A helical minibinder for a probable nicotinate-nucleotide adenylyltransferase

The binder covered a surface where a helix of the target ended beside several strands and their connecting loops. Aromatic and aliphatic side chains formed the middle of this patch, with charged residues on one flank and polar loops on the other. The target was a probable nicotinate-nucleotide adenylyltransferase from Desulfobacterales, and the binder was a 76-residue miniprotein. All structures and effects on binding described here were computed, and none was tested by experiment.

Target sequence: MCADYSGQPKRVGLFGGTFNPIHLGHLRAVQKAAEGFALDRVYLIPSAVPPHKALEGIAQAEDRLEMTRLAVSDDPGLRVSDVELKRSGPSYTIDTVHHFRSVLPGDTEFCFIIGLDAFLEIDLWKSYRELFERIPFIVMIRPGYGDKDSMPALLEKLGSLLKSRITEGYQYSASQHGYVHAENQPIYIFDANFMDISSTKIRKQIKEGRSIRSLVPENVEYFIKTKGLFL

Starting binder: SRTLAELLREDRRLERRKARLRRQLRESSSGRRRRELRRQIRKAQNDGMSTRKQIYLLRHELSRITGIPPADIRAQ

Co-folded model of the target and the binder:
């Protein structure tokens, strides 16, 4: 189900990431999440790099933004926002959520799309408890993580993390496929059927002179080669 | 377990409920009433997200069983 493409979207996903570079794994995962939750639009939001990771192997913000724009150019349901890159100081997800709520109609329904690895560190984020109060999460897991006998262990680990590091009161709901809370927004667990692609492996292959064909969109591959990125 | 038809009907019901609640919120000036309406809208939104995920999962299950692509699975 899609919103009226001539108007404002009704259900919007926000997907933050460094995108260094964006790759087909990112695109497939977000497209599956949009399908699974009937999102009318997903904004991919290139992040400012945390200071302890800022300089090693990180392409310039403008190049990461351009690669992301190239990657989504053929998908009308995907957009790119430069809001985090326009900030002169540190950029925080809570401020990004506030920004989107201020510029889209007040009845827009938002969710935050996040990978499992980033979610496991979410208590390091500024105002992370407020995020749980304001926006539901879609936590994208990898198939191997939720495969065979791994899913019960993962759900136990996530439940423990929520209780010990976030707040009491989340309970897993099998019927909702997620964690529900009396006051906070829900946290949905979603198997995005990830491709086994990572930005770290892509950057390593470039340094080794190996092809990245089939790991990124062709226009992104061309941009990387032309700009000499990640050498 | 719920059928695809039941889930699709529930999704439409929740959309209608949200529309009604949003109209009531626009018409209300009472702070207490407005807080209660926002709570009900939030619940309906969350129930809608859950319902849409269940539709997605059921379509993929039926696709696996029948060989029909998920987008082509129809409620009967």

On the binder's first helix, E15 formed a salt bridge with target R11, while K18 and R22 paired with target E109. The second helix crossed the patch, placing M49 against target F37, P136, I138 and Y188, with binder R52, K53, Y56 and L57 farther along. Each step applied edits to the baseline, meaning the best design so far, and was judged against it.

The first step, R52V+Y56F, was predicted to be strongly deleterious. Binder R52 had formed a salt bridge with target E109 and a hydrogen bond to the backbone of target F37, while binder Y56 had rested on target E35, G36 and F190. Valine could supply neither polar interaction, and phenylalanine lacked the tyrosine hydroxyl. The arginine seemed the greater loss, but the variant could not be placed reliably on the target.

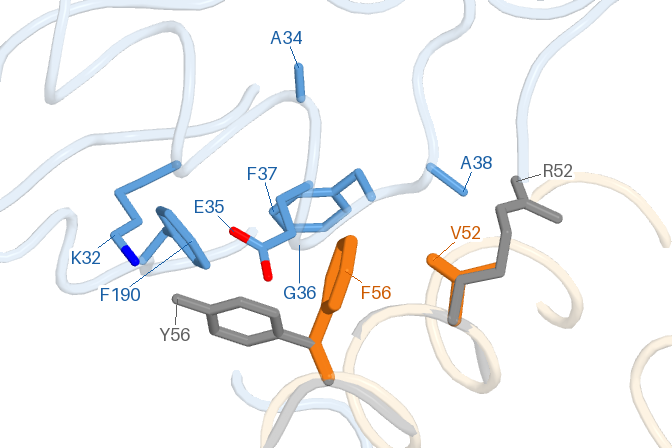
R52V+Y56F laid onto the baseline pose near target E35, G36, F37 and F190, with old side chains in gray, new ones in orange and target residues in blue. Each close-up shows one of several predicted models, with close polar atoms joined by dashes; the text goes by what most predictions agree on, which may be fewer bonds.

With N46R+R52S, predicted binding was much weaker. Binder N46 had hydrogen-bonded to target Q185 and lain against target P186. Arginine brought bulk and charge to that spot, while serine was probably too short to replace R52 in reaching target E109. No dependable model of the complex emerged to distinguish these explanations.

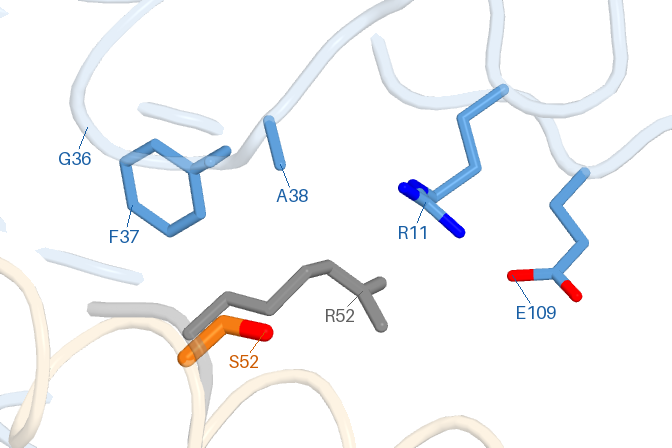
R52S superimposed on the baseline pose, with target R11, F37, A38 and E109.

Q45H+R52Q was expected to reduce affinity sharply. Both original binder residues had touched target E109, and glutamine at 52 kept hydrogen-bonding groups but surrendered the complementary charge. The binding geometry was again uncertain. The losses so far pointed toward R52, although a second edit had always accompanied its replacement.

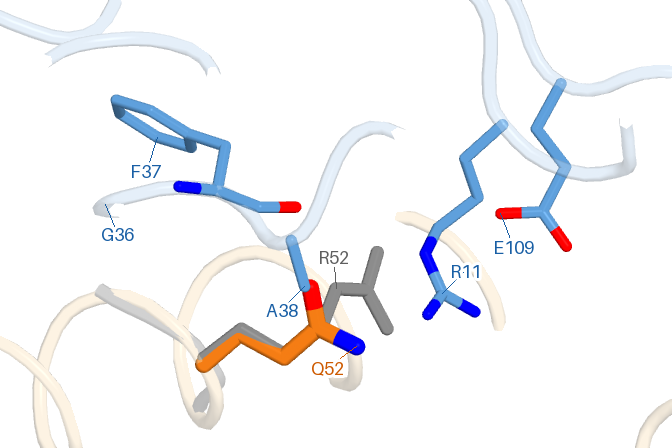
R52Q overlaid on the baseline pose beside target R11, F37, A38 and E109.

On the first helix, E15D+K18A was predicted to diminish binding greatly. Aspartate shortened the side chain that had reached target R11, and alanine removed the amine that had paired with target E109. Weaker charge pairing was a plausible cause, though the variant had no trustworthy pose in which to check it.

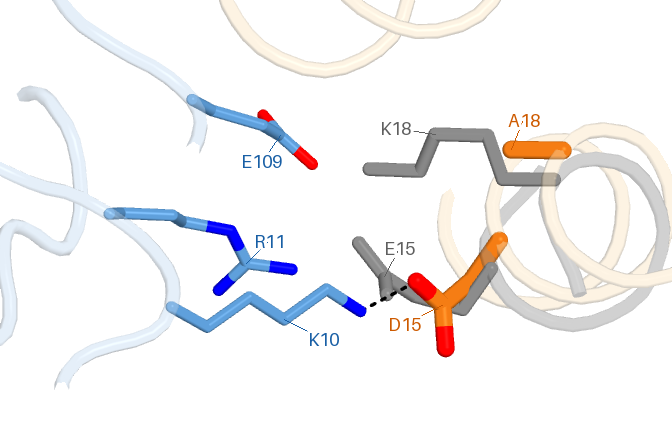
E15D+K18A with target K10, R11 and E109.

The R42H+L57P variant was predicted to bind far more weakly. Binder R42 had leaned on target Q185, and binder L57 on target H177; their replacements' contacts could not be established. Proline lacks the backbone amide hydrogen that a helix needs, so it may have disturbed the main binding helix.

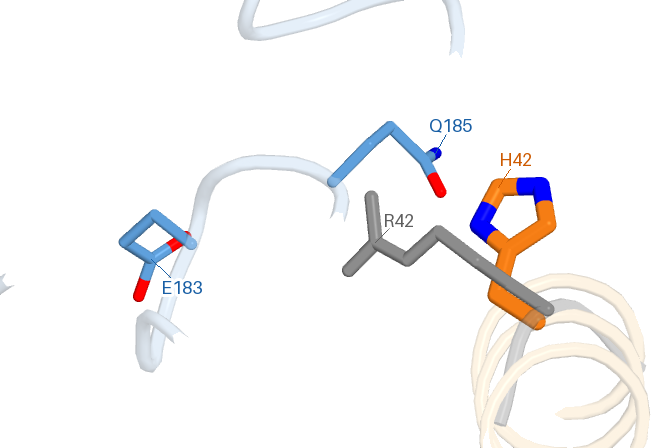
R42H placed on the baseline pose near target E183 and Q185.

For R22K+N46W, the predicted effect was strongly deleterious. Binder R22 had bridged to target E109 and hydrogen-bonded to the backbone of target D107. Lysine kept the charge with fewer hydrogen-bonding options, and tryptophan may have been too bulky beside target Q185 and P186. The complex was too uncertain to confirm either idea, and the starting design remained the baseline.

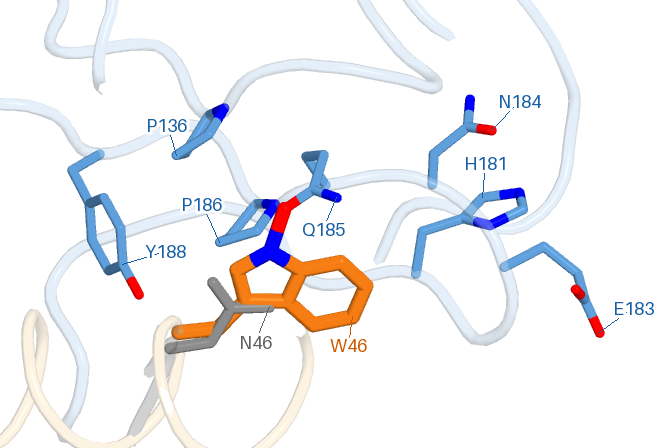
N46W among target P136, Q185, P186 and Y188.

K53N+H60Q was predicted to boost binding greatly and became the baseline. Binder K53 had lain against target F37 and H177, donating hydrogen bonds to the backbones of target H177 and I189. N53 kept the F37 contact, and its main chain hydrogen-bonded to that of target G36. Binder position 60 only grazed the target before and after. Removing a charge from a largely aromatic site may have saved the cost of stripping water from it, although the two edits were not tested separately.

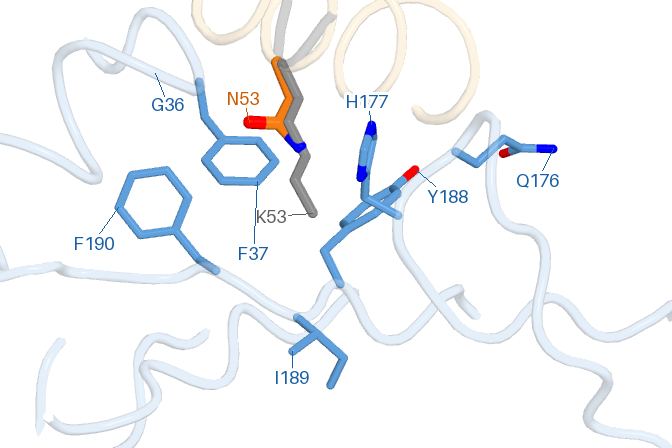
K53N with target G36, F37, H177 and I189.

The next step, Q45E+N53Y, was expected to enhance affinity, and both edits were carried forward alongside H60Q. Binder Y53 gave up the main-chain bond to target G36 but settled against target F37, H177, Y188 and F190 and hydrogen-bonded to the backbone of target I189. Tyrosine thus appeared to offer lysine's reach with an uncharged ring suited to aromatic neighbors. Binder S50 gained a hydrogen bond to target Q176 and binder Y56 a contact with target K32, while binder Q54 lost its bond to target S175. Binder E45 still touched target E109, now with a like charge, which made the tyrosine the likelier source of the gain.

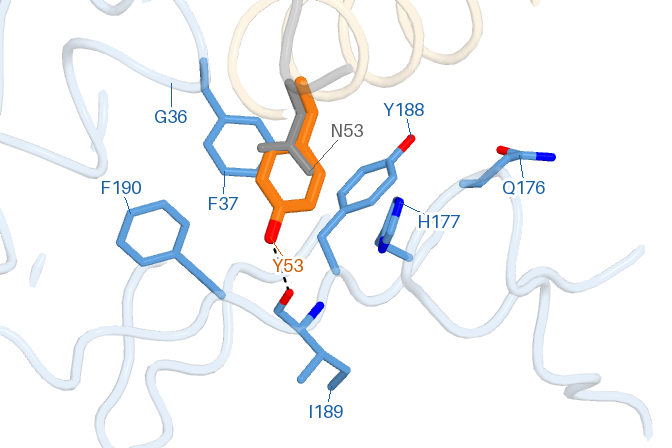
N53Y amid target F37, H177, Y188, I189 and F190.

Against this baseline, N46Y+Y53N was predicted to bind much more weakly. Binder Y46 retained the asparagine's interactions and added target P136. The return to N53, however, withdrew that position from target H177, Y188, I189 and F190, and the recent gains at binder S50 and Y56 disappeared. Vacating the aromatic site probably contributed, though a penalty for bulk at 46 could not be excluded.

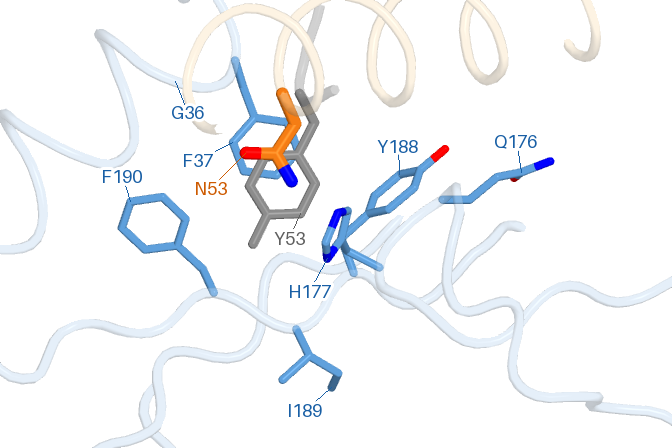
Y53N beside target G36, F37, H177, Y188 and F190.

Y53A+D72A was predicted to be deleterious. Like asparagine, A53 kept only target F37 and a main-chain bond to target G36, while binder position 72, in a loop, had no lasting contact in either form. Binder R52 and Q54 picked up contacts with target F37 and S175, respectively, apparently too little to make up for the ring.

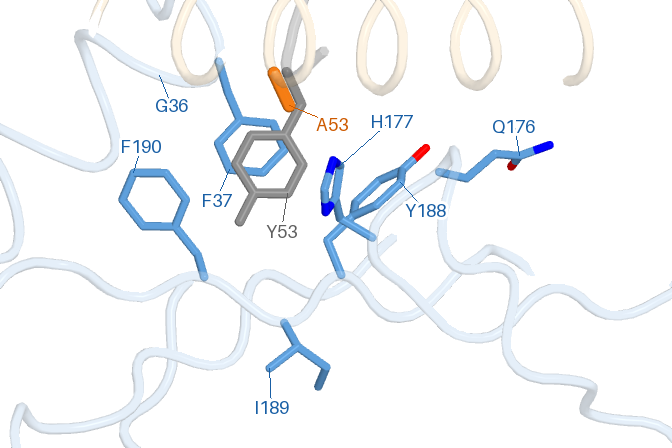
Y53A with target G36, F37, H177, Y188 and F190.

Predicted binding was weaker after E15S+E45H. Binder H45 replaced the like-charge approach to target E109 with a hydrogen bond, seemingly a favorable exchange, but S15 lost the salt bridge to target R11. The net result suggested that this bridge was worth more than the relief at position 45.

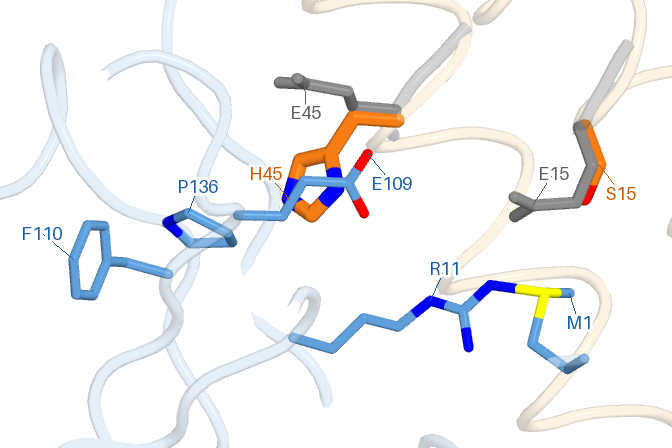
E15S+E45H near target R11, E109, F110 and P136.

Y53R+L57P was expected to reduce affinity substantially. Binder R53 still reached target F37, H177, F190 and the I189 backbone, but it missed target Y188 and returned a positive charge to the site. P57 lost contact with target H177, and binder R52 lost its salt bridge to target E109. The charge, a proline-distorted helix or both could have been responsible.

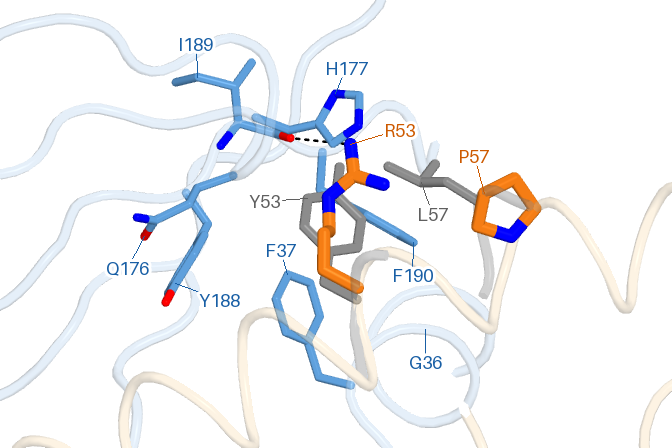
Y53R+L57P with target F37, H177, Y188, I189 and F190.

The pair Y56V+L57T was predicted to diminish binding severely. Binder Y56 had spanned target K32, E35, G36 and F190, whereas valine reached only G36, and T57 merely brushed target H177. Elsewhere, binder E15 parted from target R11, and binder Y53 from target Y188 and I189. Both new residues were smaller and beta-branched, so they probably covered less surface and suited the helix less well.

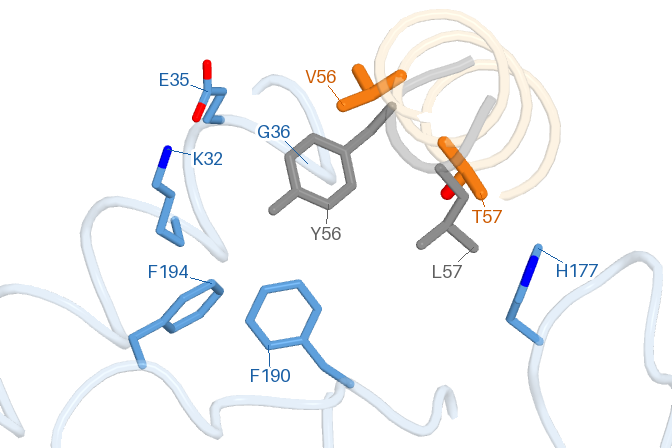
Y56V+L57T beside target K32, E35, G36, H177 and F190.

With R42H+Y53I, the design was predicted to bind more weakly. Binder I53 contacted target G36, F37, H177 and F190, but it neither reached target Y188 nor had a hydroxyl to offer the backbone of target I189. Binder H42 kept only a marginal contact with target Q185. Hydrophobicity alone seemed an incomplete substitute for tyrosine, although the edit at 42 may have shared in the loss.

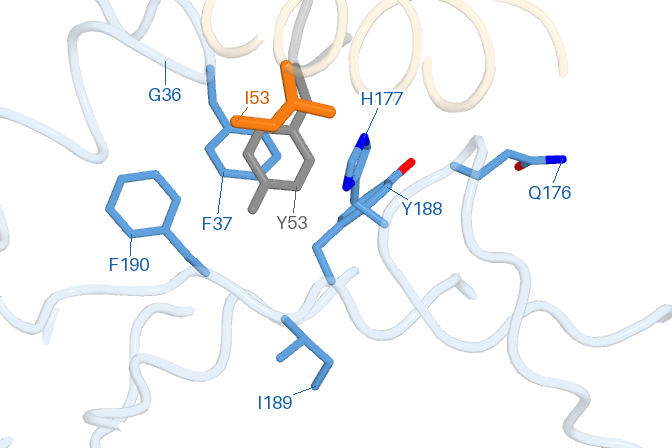
Y53I among target G36, F37, H177, Y188 and F190.

T3S+N46Q was predicted to be neutral, and the baseline was kept. Binder position 3 made no persistent contact with either side chain. Q46 preserved the hydrogen bond to target Q185 and the packing against target P186, though the backbone bond to target Y188 was lost, as was the contact of binder R42 with Q185. The longer amide appeared to serve about as well as the shorter one.

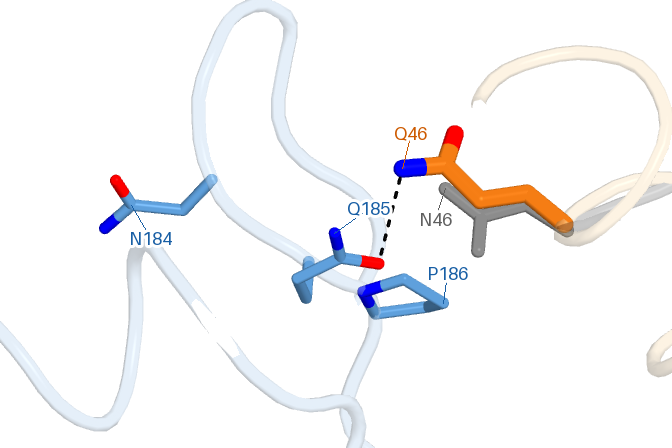
N46Q with target N184, Q185 and P186.

After R22Y+R52E, predicted binding was far weaker. Binder Y22 still rested on target D107 and binder E52 on target A38, but both positions lost their salt bridges to target E109. The binder shifted, separating its E15 from target R11, its M49 from target I138 and its Y56 from target K32. Glutamate at 52 might have been expected to pair with nearby target R11, yet no such bridge formed. This flank seemed to depend on positive partners for E109.

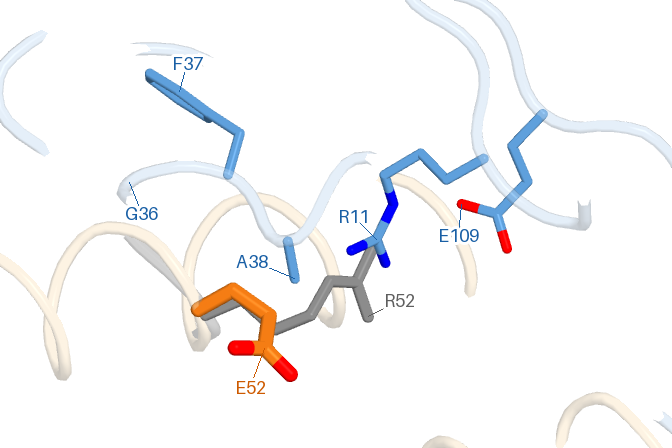
R52E near target R11, F37, A38 and E109.

E45H+Y56V was predicted to be highly deleterious. The variant had no reliable placement, so its contacts could not explain the result. Each edit had already appeared in a variant with weaker predicted binding, where H45 had gained a hydrogen bond and V56 had lost most of the tyrosine's packing. That comparison cast more suspicion on the valine.

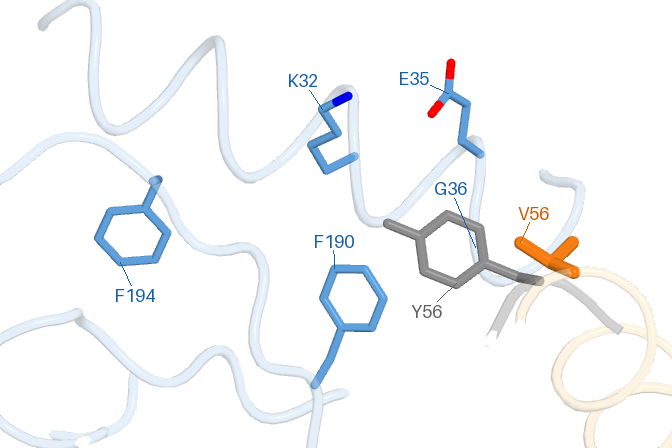
Y56V with target K32, E35, G36, F190 and F194.

R22H+N46Q was expected to leave affinity essentially unchanged and was not adopted. Binder Q46 again engaged target Q185 and P186. Binder H22 stayed against target D107 but gave up the salt bridge to target E109. That bridge therefore looked dispensable, which pointed to R52E as the more damaging half of R22Y+R52E.

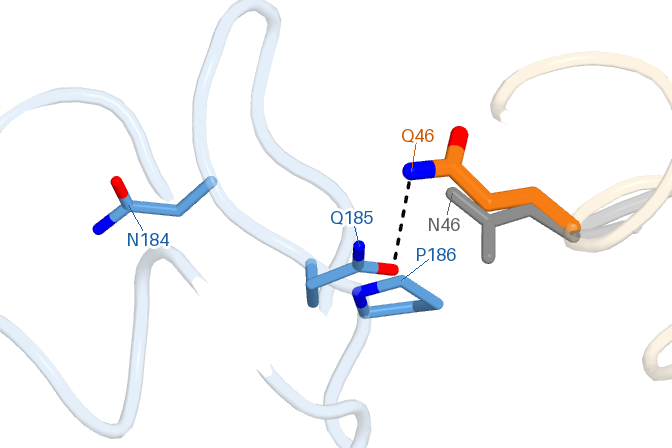
N46Q alongside target N184, Q185 and P186.

The best design overall carried Q45E+K53Y+H60Q, having reached tyrosine by way of asparagine. It was predicted to bind much more tightly than the starting design, and its interface was modeled with confidence.

Final binder: SRTLAELLREDRRLERRKARLRRQLRESSSGRRRRELRRQIRKAENDGMSTRYQIYLLRQELSRITGIPPADIRAQ

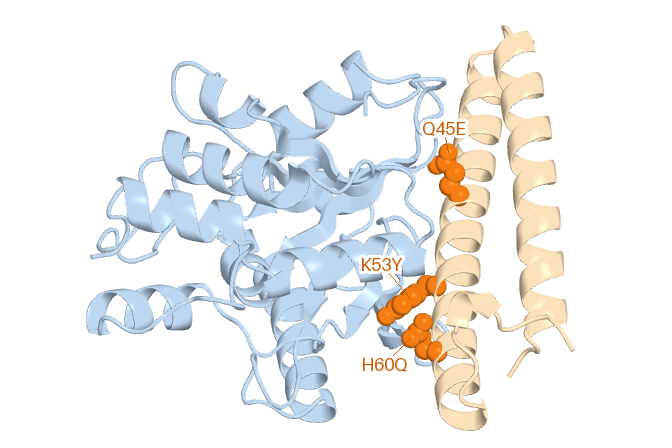
The whole final complex, with the target in pale blue, the binder in pale orange and the side chains changed by Q45E+K53Y+H60Q as orange spheres.

Taken together, the predictions favored an unbroken helix presenting large, uncharged side chains to the middle of the patch. Tyrosine was preferred at binder position 53, where it met target F37, H177, Y188 and F190 and bonded to the I189 backbone; designs with smaller or positively charged residues there fared worse. Tyrosine at 56 and leucine at 57 extended the packing. Binder M49 occupied the adjoining hydrophobic surface, though it was never varied.

On the charged flank, the predictions favored arginine at binder position 52 facing target E109 and glutamate at 15 facing target R11, probably supported by lysine at 18. Binder position 22 tolerated histidine, and position 46 accepted either asparagine or glutamine beside target Q185. The changes to avoid were removing or reversing the charge at 52, shortening 15, placing bulky residues at 46, losing the ring at 53 or 56, and putting proline at 57. Because the edits always came in pairs, each of these preferences remained an inference from the pattern across steps.